Target, a DUF2961 domain-containing protein from an Anaerolineales bacterium: MLFKAEITAPVNTVADIAQGRPTYATPLRLRVYPGKVTRVWFGFPKGCFGLAHLMVAHQGVQAWPWSPLESFHWNDYMFTFEDSFPLTAQPFEFVLHAWSYDDFYPHTLTFMCFVEPAKRELSPEQMRQVYADLGVSPTGGL

Starting nanobody: EVQLVESGGGLVQAGGSLRLSCVASGITIANTELAWYRQPPGNERDWVATIAPSLPSYADSVKGRFTVSRDNAKNTLYLQMNSLEPEDTATYYCWDLFRRIWGQGTLVTVSS

The two are predicted to dock like this:
């Protein structure tokens, strides 16, 4: 199952520039399905020039990149690699964090992940909550 | 120096309520992702709730009973715990994602 979210790294504000710091986007929740993340993508549009940064968290802990205190930042590029990130209990979600040093342009960054679904590890009640969080029918819809 | 200090733990009867506080110093919490974790006696540290900054999330075992919030003016993270159960007995910790720091913890004991 492929999941996608986009987050806009904002224009760096005058106040943040004056303090020598980036401007942060409002964090974005991506709800996903129980299983295992087996591949991830981090997309950077043309014009970023390494000024827009992306990091993804799970349960308040940095999930990607694996290097602590690092973030993805590039220009006109999509990082992609295999992983094995377990999603065996709630929350089945990621939080995207983006920030920017660009004082002229905002940049819309892309996160995607492929989830290999869990076979039969959750109860019907637990699965009902998963479908509710994804905005699908809890009663046997898709 | 950057510190997180939890308080508000104690002994409470089942069905009771407590409010935990995590006071941050040396940092501003307005734009950070913060979490509550708990460690039951003899067990591993379990995730309870996260707030980033306006996006709360909860473990299934506490959803509907616990509420995470923050007061930016007081630089404080809160965990309101209602309808407490003996299974909620644990040391509760706050965590700052960006600074990668833990608080000291506050013990909550829920009696039958």

The site combines target strand residues, including L28, R29, M55, V61, Q62, E93, V95 and H97, with loops carrying Y24, P27, Q59, G60 and P91. Numbering runs sequentially along each chain and follows no antibody scheme. All structures and binding effects here are computed, not measured.

The first variant is P53G+P56L, in the binder's CDR2. P53 rests against target P27, and the backbone of P56 hydrogen-bonds to target R29. The pair ranks far lower than the starting design. No reliable binding mode emerges; removing both prolines may loosen the loop, but their effects cannot be separated here.

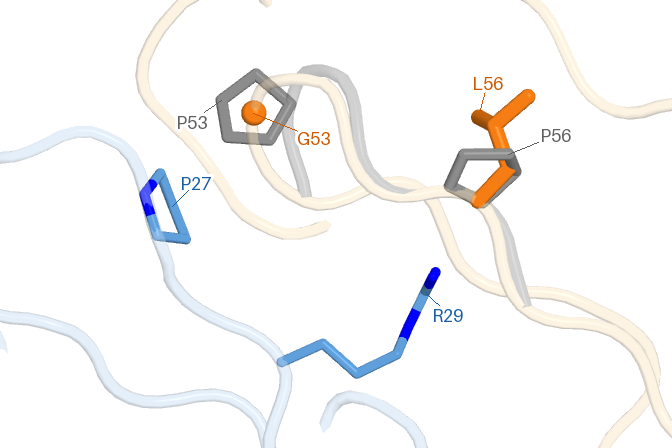
P53G+P56L overlaid on the earlier pose near P27 and R29, with old side chains gray, new ones orange and target residues blue. Each close-up shows one of several predicted models, with close polar atoms joined by dashes; the text counts only contacts that most of the models share.

P56L alone changes the residue whose backbone meets target R29. The calculation strongly disfavors it and finds no dependable pose. This substitution is thus enough to account for the previous result. Leucine has the same backbone carbonyl, so proline's contribution is probably to hold that group in position.

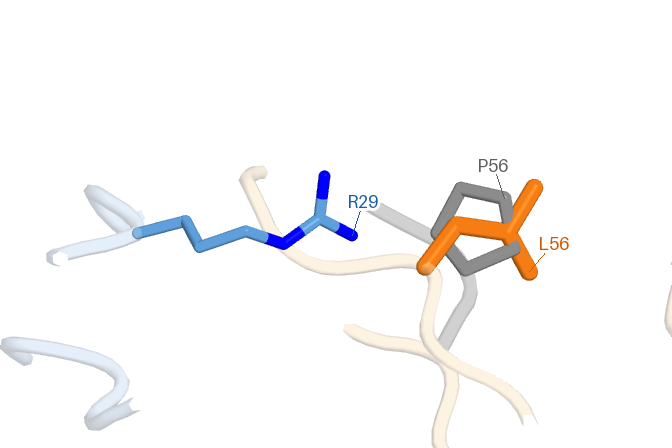
P56L overlaid on the earlier pose, beside target R29.

In CDR3, L97F replaces a leucine that nestles against target M55, G60, V61 and Q62. The variant is expected to be a much weaker binder. Its placement is uncertain, and a broad, rigid ring may not fit where the branched leucine does.

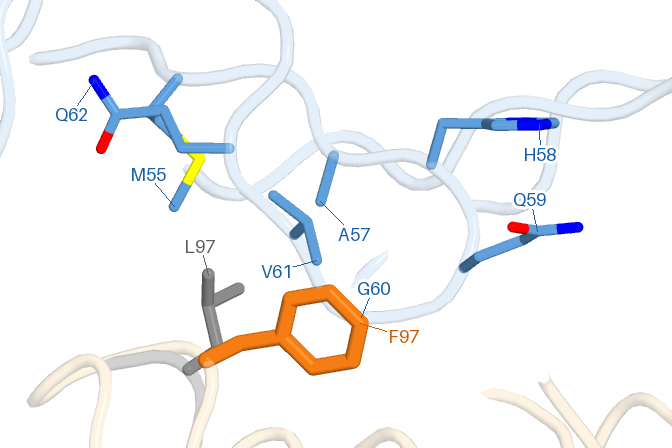
L97F overlaid on the earlier pose, among target M55, G60, V61 and Q62.

L55I+P56I alters the binder leucine lying along target P27, L28 and R29, together with the neighboring proline. It ranks far below the start, without a well-defined complex. Consecutive beta-branched residues could distort CDR2, although losing P56 might suffice.

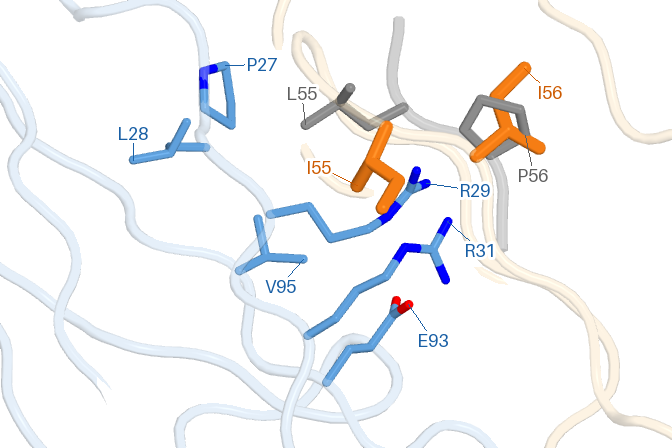
L55I+P56I overlaid on the earlier pose, near target P27, L28 and R29.

S57G+F98L spans CDR2 and CDR3. Binder S57 hydrogen-bonds to target R29 and E93, while F98 presses against target Y24, M55 and H97. This combination is strongly disfavored by the calculation, and no convincing pose remains. Either the missing hydroxyl or the missing aromatic ring could be responsible.

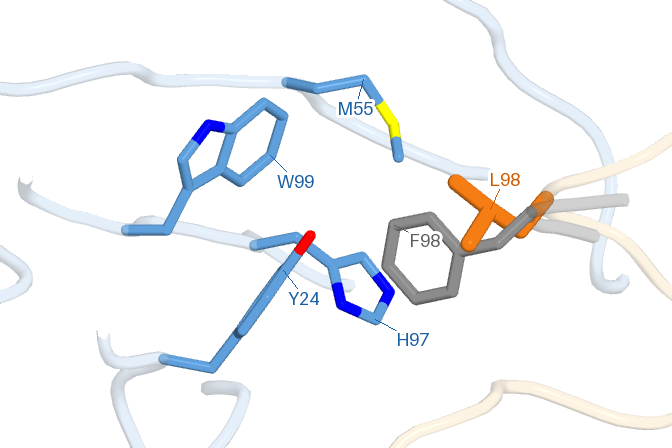
F98L overlaid on the earlier pose, with target Y24, M55, H97 and W99.

N31H+T32H changes CDR1 residues that have no persistent contact with the target. The variant ranks higher and becomes the best design so far, so both histidines carry forward. H31 now leans on target Y24, while H32 still makes no lasting contact. Elsewhere, binder T50 gains a hydrogen bond to the target G60 backbone, and binder R100 loses its bond to Q62. Ring-to-ring packing at Y24 is a plausible benefit, but neither histidine is tested alone.

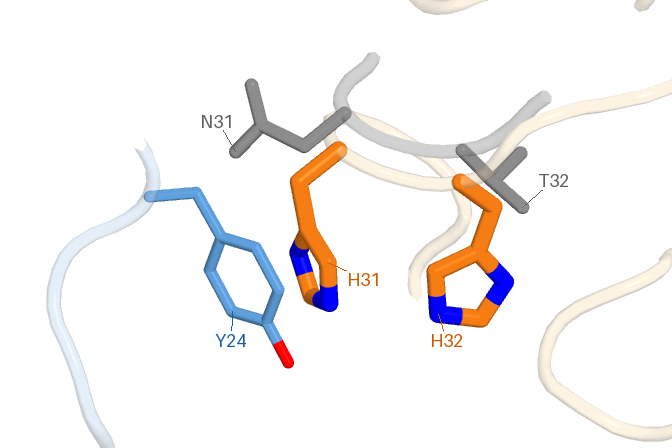
N31H+T32H with target Y24.

Next is E33Q+Y58S. In CDR1, E33 hydrogen-bonds to the target G60 backbone and to H97, against which it also packs; in CDR2, Y58 only grazes target P91. A much weaker binder is expected, and the model cannot place it reliably. Glutamine keeps the length of glutamate but loses the charge and swaps an acceptor oxygen for a donor group, which may upset these bonds. Y58 could also be supporting the nanobody itself.

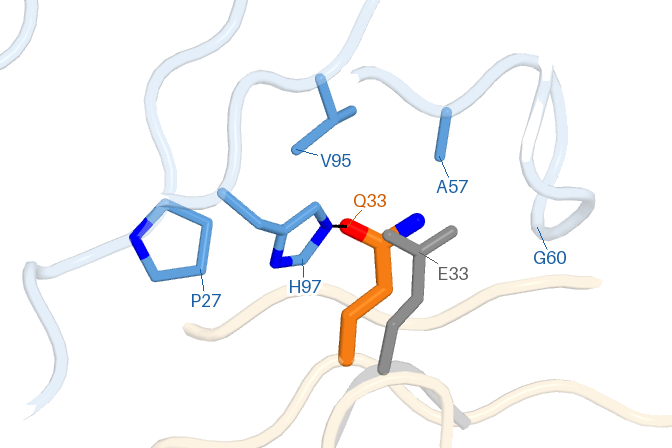
E33Q near target G60, V95 and H97.

F98D+R100I replaces the CDR3 phenylalanine that meets target Y24, M55 and H97, and the arginine lying against target P68 and L69. It ranks far lower than the best design so far, with no trustworthy pose. Burying aspartate in a largely aromatic and nonpolar patch would probably be costly, though R100I may contribute.

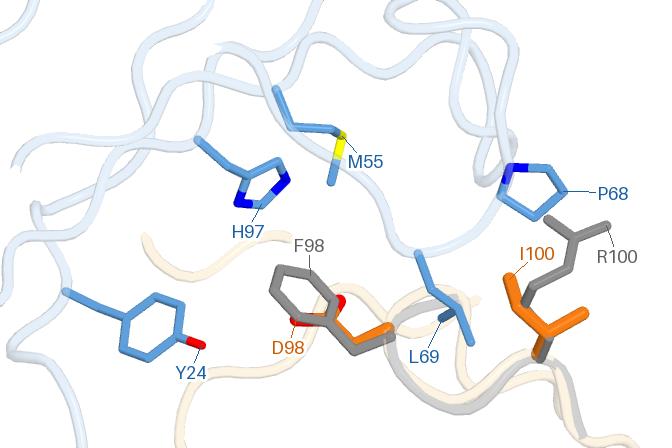
F98D+R100I overlaid on the earlier pose, with target Y24, M55, P68, L69 and H97.

L55V+L97H exchanges binder L55, here touching target P27, L28, R29 and V95, and binder L97, touching G60, V61 and Q62. The calculation strongly disfavors the pair and leaves its binding mode unresolved. Valine shortens the reach of position 55, while histidine, like phenylalanine earlier, puts a flat ring at 97. Either could spoil the fit.

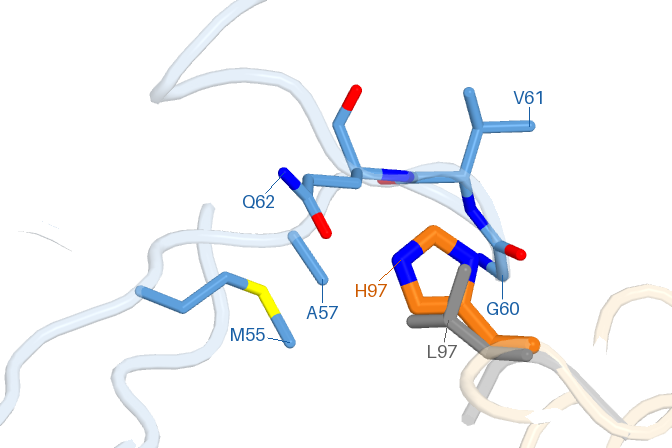
L97H overlaid on the earlier pose, near target M55, G60, V61 and Q62.

In P53N+S57H, the CDR2 proline beside target P27 changes along with the serine bonded to R29 and E93. This variant is expected to bind much more weakly. No clear pose is found. Histidine may be too bulky for the serine's position, and the effect of asparagine is not isolated.

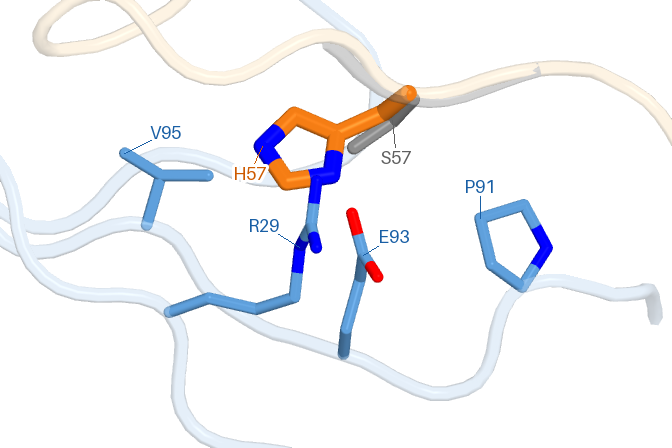
S57H overlaid on the earlier pose, near target R29, P91, E93 and V95.

E33D shortens the acidic side chain that links the target G60 backbone and H97. It ranks far lower. D33 still bonds to and packs against H97, but the G60 bond is gone. Binder F98 also loses contact with target M55, while R100 regains its bond to Q62. Charge alone appears insufficient: the extra methylene of glutamate probably lets it reach both partners.

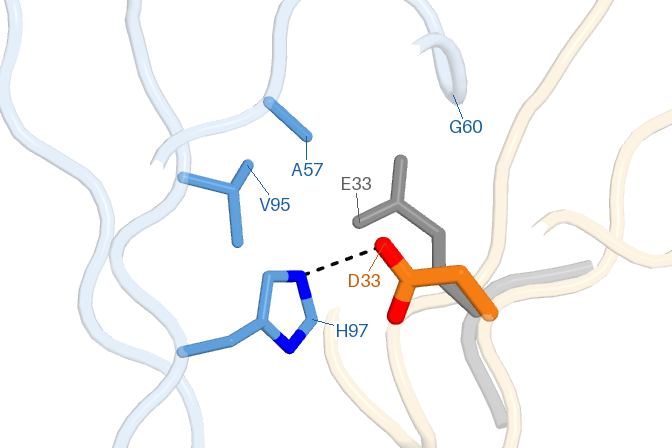
E33D with target A57, G60, V95 and H97.

E33M+T50V changes the same glutamate and the CDR2 threonine, both hydrogen-bonded to the target G60 backbone. The result is strongly disfavored by the calculation, with no settled binding mode. The new side chains are similar in size to the old but nonpolar, so they likely leave backbone groups on the target loop without partners.

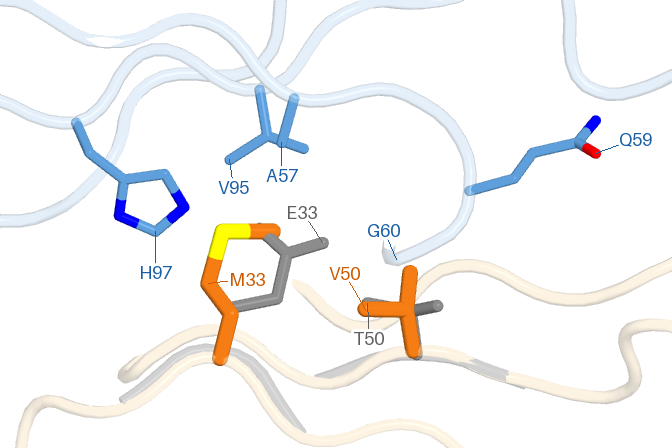
E33M+T50V overlaid on the earlier pose, near target Q59, G60 and H97.

E33R+S57R places arginine at the position bonded to target G60 and H97, and at the one bonded to R29 and E93. The expectation is a much weaker binder, and the pose is again uncertain. R33 reverses the charge and adds bulk, while R57 could be crowded or repelled by target R29 despite the nearby acid.

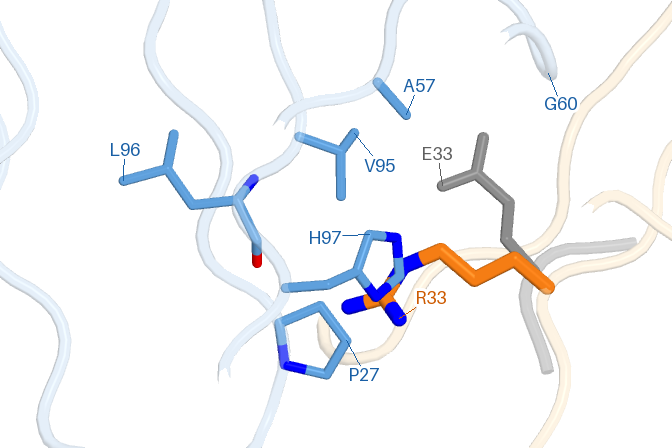
E33R overlaid on the earlier pose, near target G60, V95 and H97.

L55I, now alone, moves the branch point of the side chain covering target P27, L28, R29 and V95. It ranks lower. I55 keeps only R29. Binder E33 and A52 pick up V95 and R100 bonds to Q62, but T50 loses its G60 bond, A52 leaves P27 and F98 leaves target M55. Branching nearer the backbone seems to shift the whole interface, suggesting that shape matters here beyond hydrophobicity.

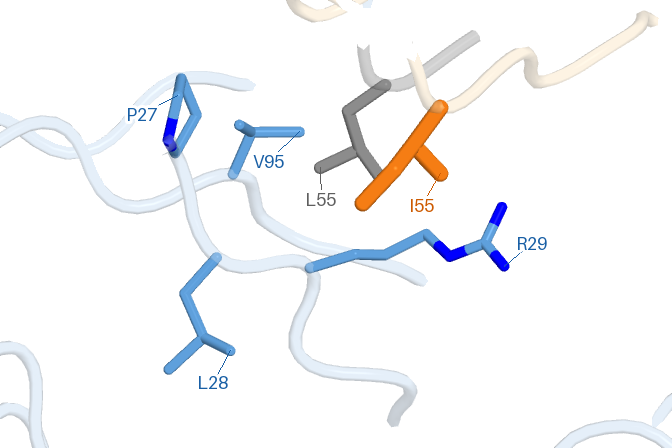
L55I with target P27, L28, R29 and V95.

P53G by itself removes the proline ring resting on target P27. The variant is expected to be a much stronger binder, and G53 joins the histidines in the best design so far. Glycine only brushes P27, and binder R100 trades its packing on P68 and L69 for a hydrogen bond to Q62. These contacts do not readily explain the gain; glycine may let CDR2 adopt a less strained turn. In the first variant, any such benefit was evidently masked by P56L.

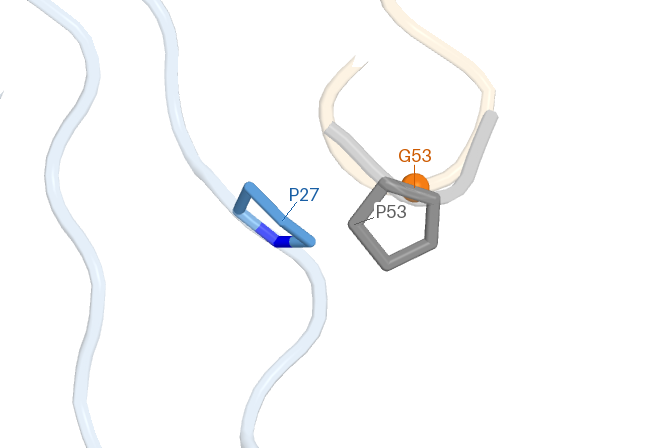
P53G beside target P27.

On this new background, P56Y replaces the proline whose backbone bonds to target R29. It ranks far lower and has no reliable pose. Leucine, isoleucine and tyrosine at 56 all appear in strongly disfavored variants, consistent with proline fixing the local backbone.

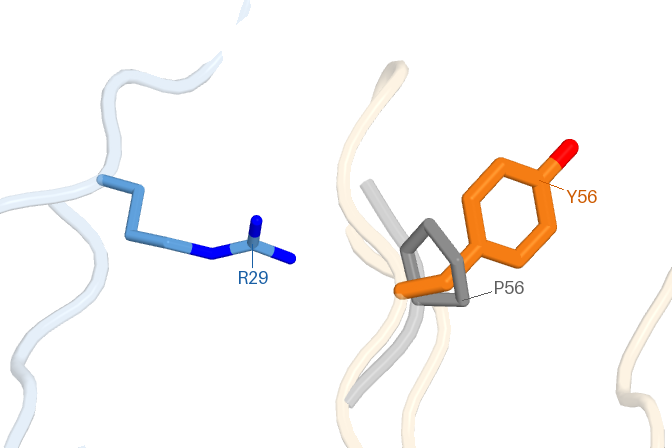
P56Y overlaid on the earlier pose, beside target R29.

S57K replaces the serine, which at this stage hydrogen-bonds only to target E93. The calculation strongly disfavors it and gives no credible complex. A salt bridge to E93 might seem available, but lysine is long and would bring positive charge near target R29. Together with the glycine, histidine and arginine variants, this suggests a place for a small hydroxyl.

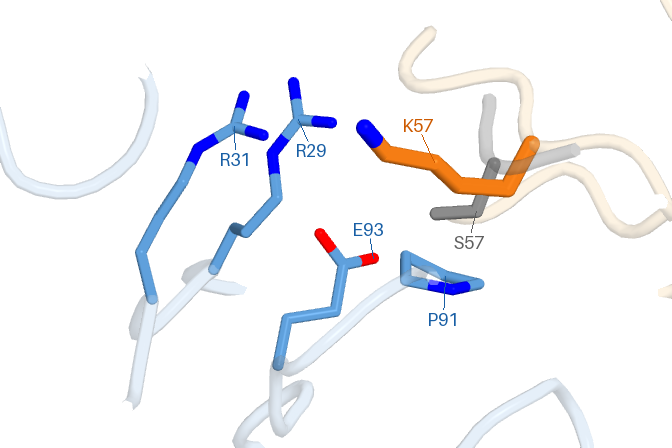
S57K near target R29, R31, P91 and E93.

The best design overall is N31H+T32H+P53G. It ranks far higher than the start, and its interface is predicted with confidence.

Final nanobody: EVQLVESGGGLVQAGGSLRLSCVASGITIAHHELAWYRQPPGNERDWVATIAGSLPSYADSVKGRFTVSRDNAKNTLYLQMNSLEPEDTATYYCWDLFRRIWGQGTLVTVSS

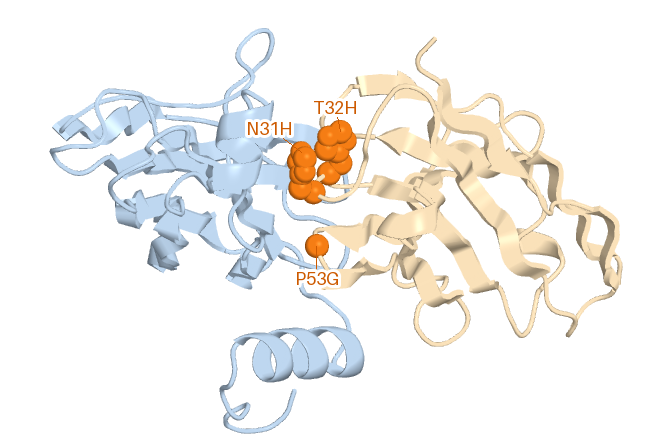
The final complex, with the target pale blue, the binder pale orange and side chains that differ from the start as orange spheres.

For this target, the predictions favor polar partners for the Q59–G60 backbone, supplied by binder E33, Y37, T50 and W95, although Y37 and W95 were never varied. Position 33 appears to need both the charge and length of glutamate, which also reaches H97. Around this polar center, the favored packing comes from binder L55 along P27–R29, L97 against target M55 and G60–Q62, and F98 among Y24, M55, H97 and W99. The evidence for F98 comes only from paired substitutions, as does that for the histidines at 31, next to Y24, and 32.

In CDR2, the predictions favor glycine at 53, proline at 56 and a small serine at 57 facing E93. They argue against rings at 97, beta-branching at 55, long or basic side chains at 57, and shortening or neutralizing E33.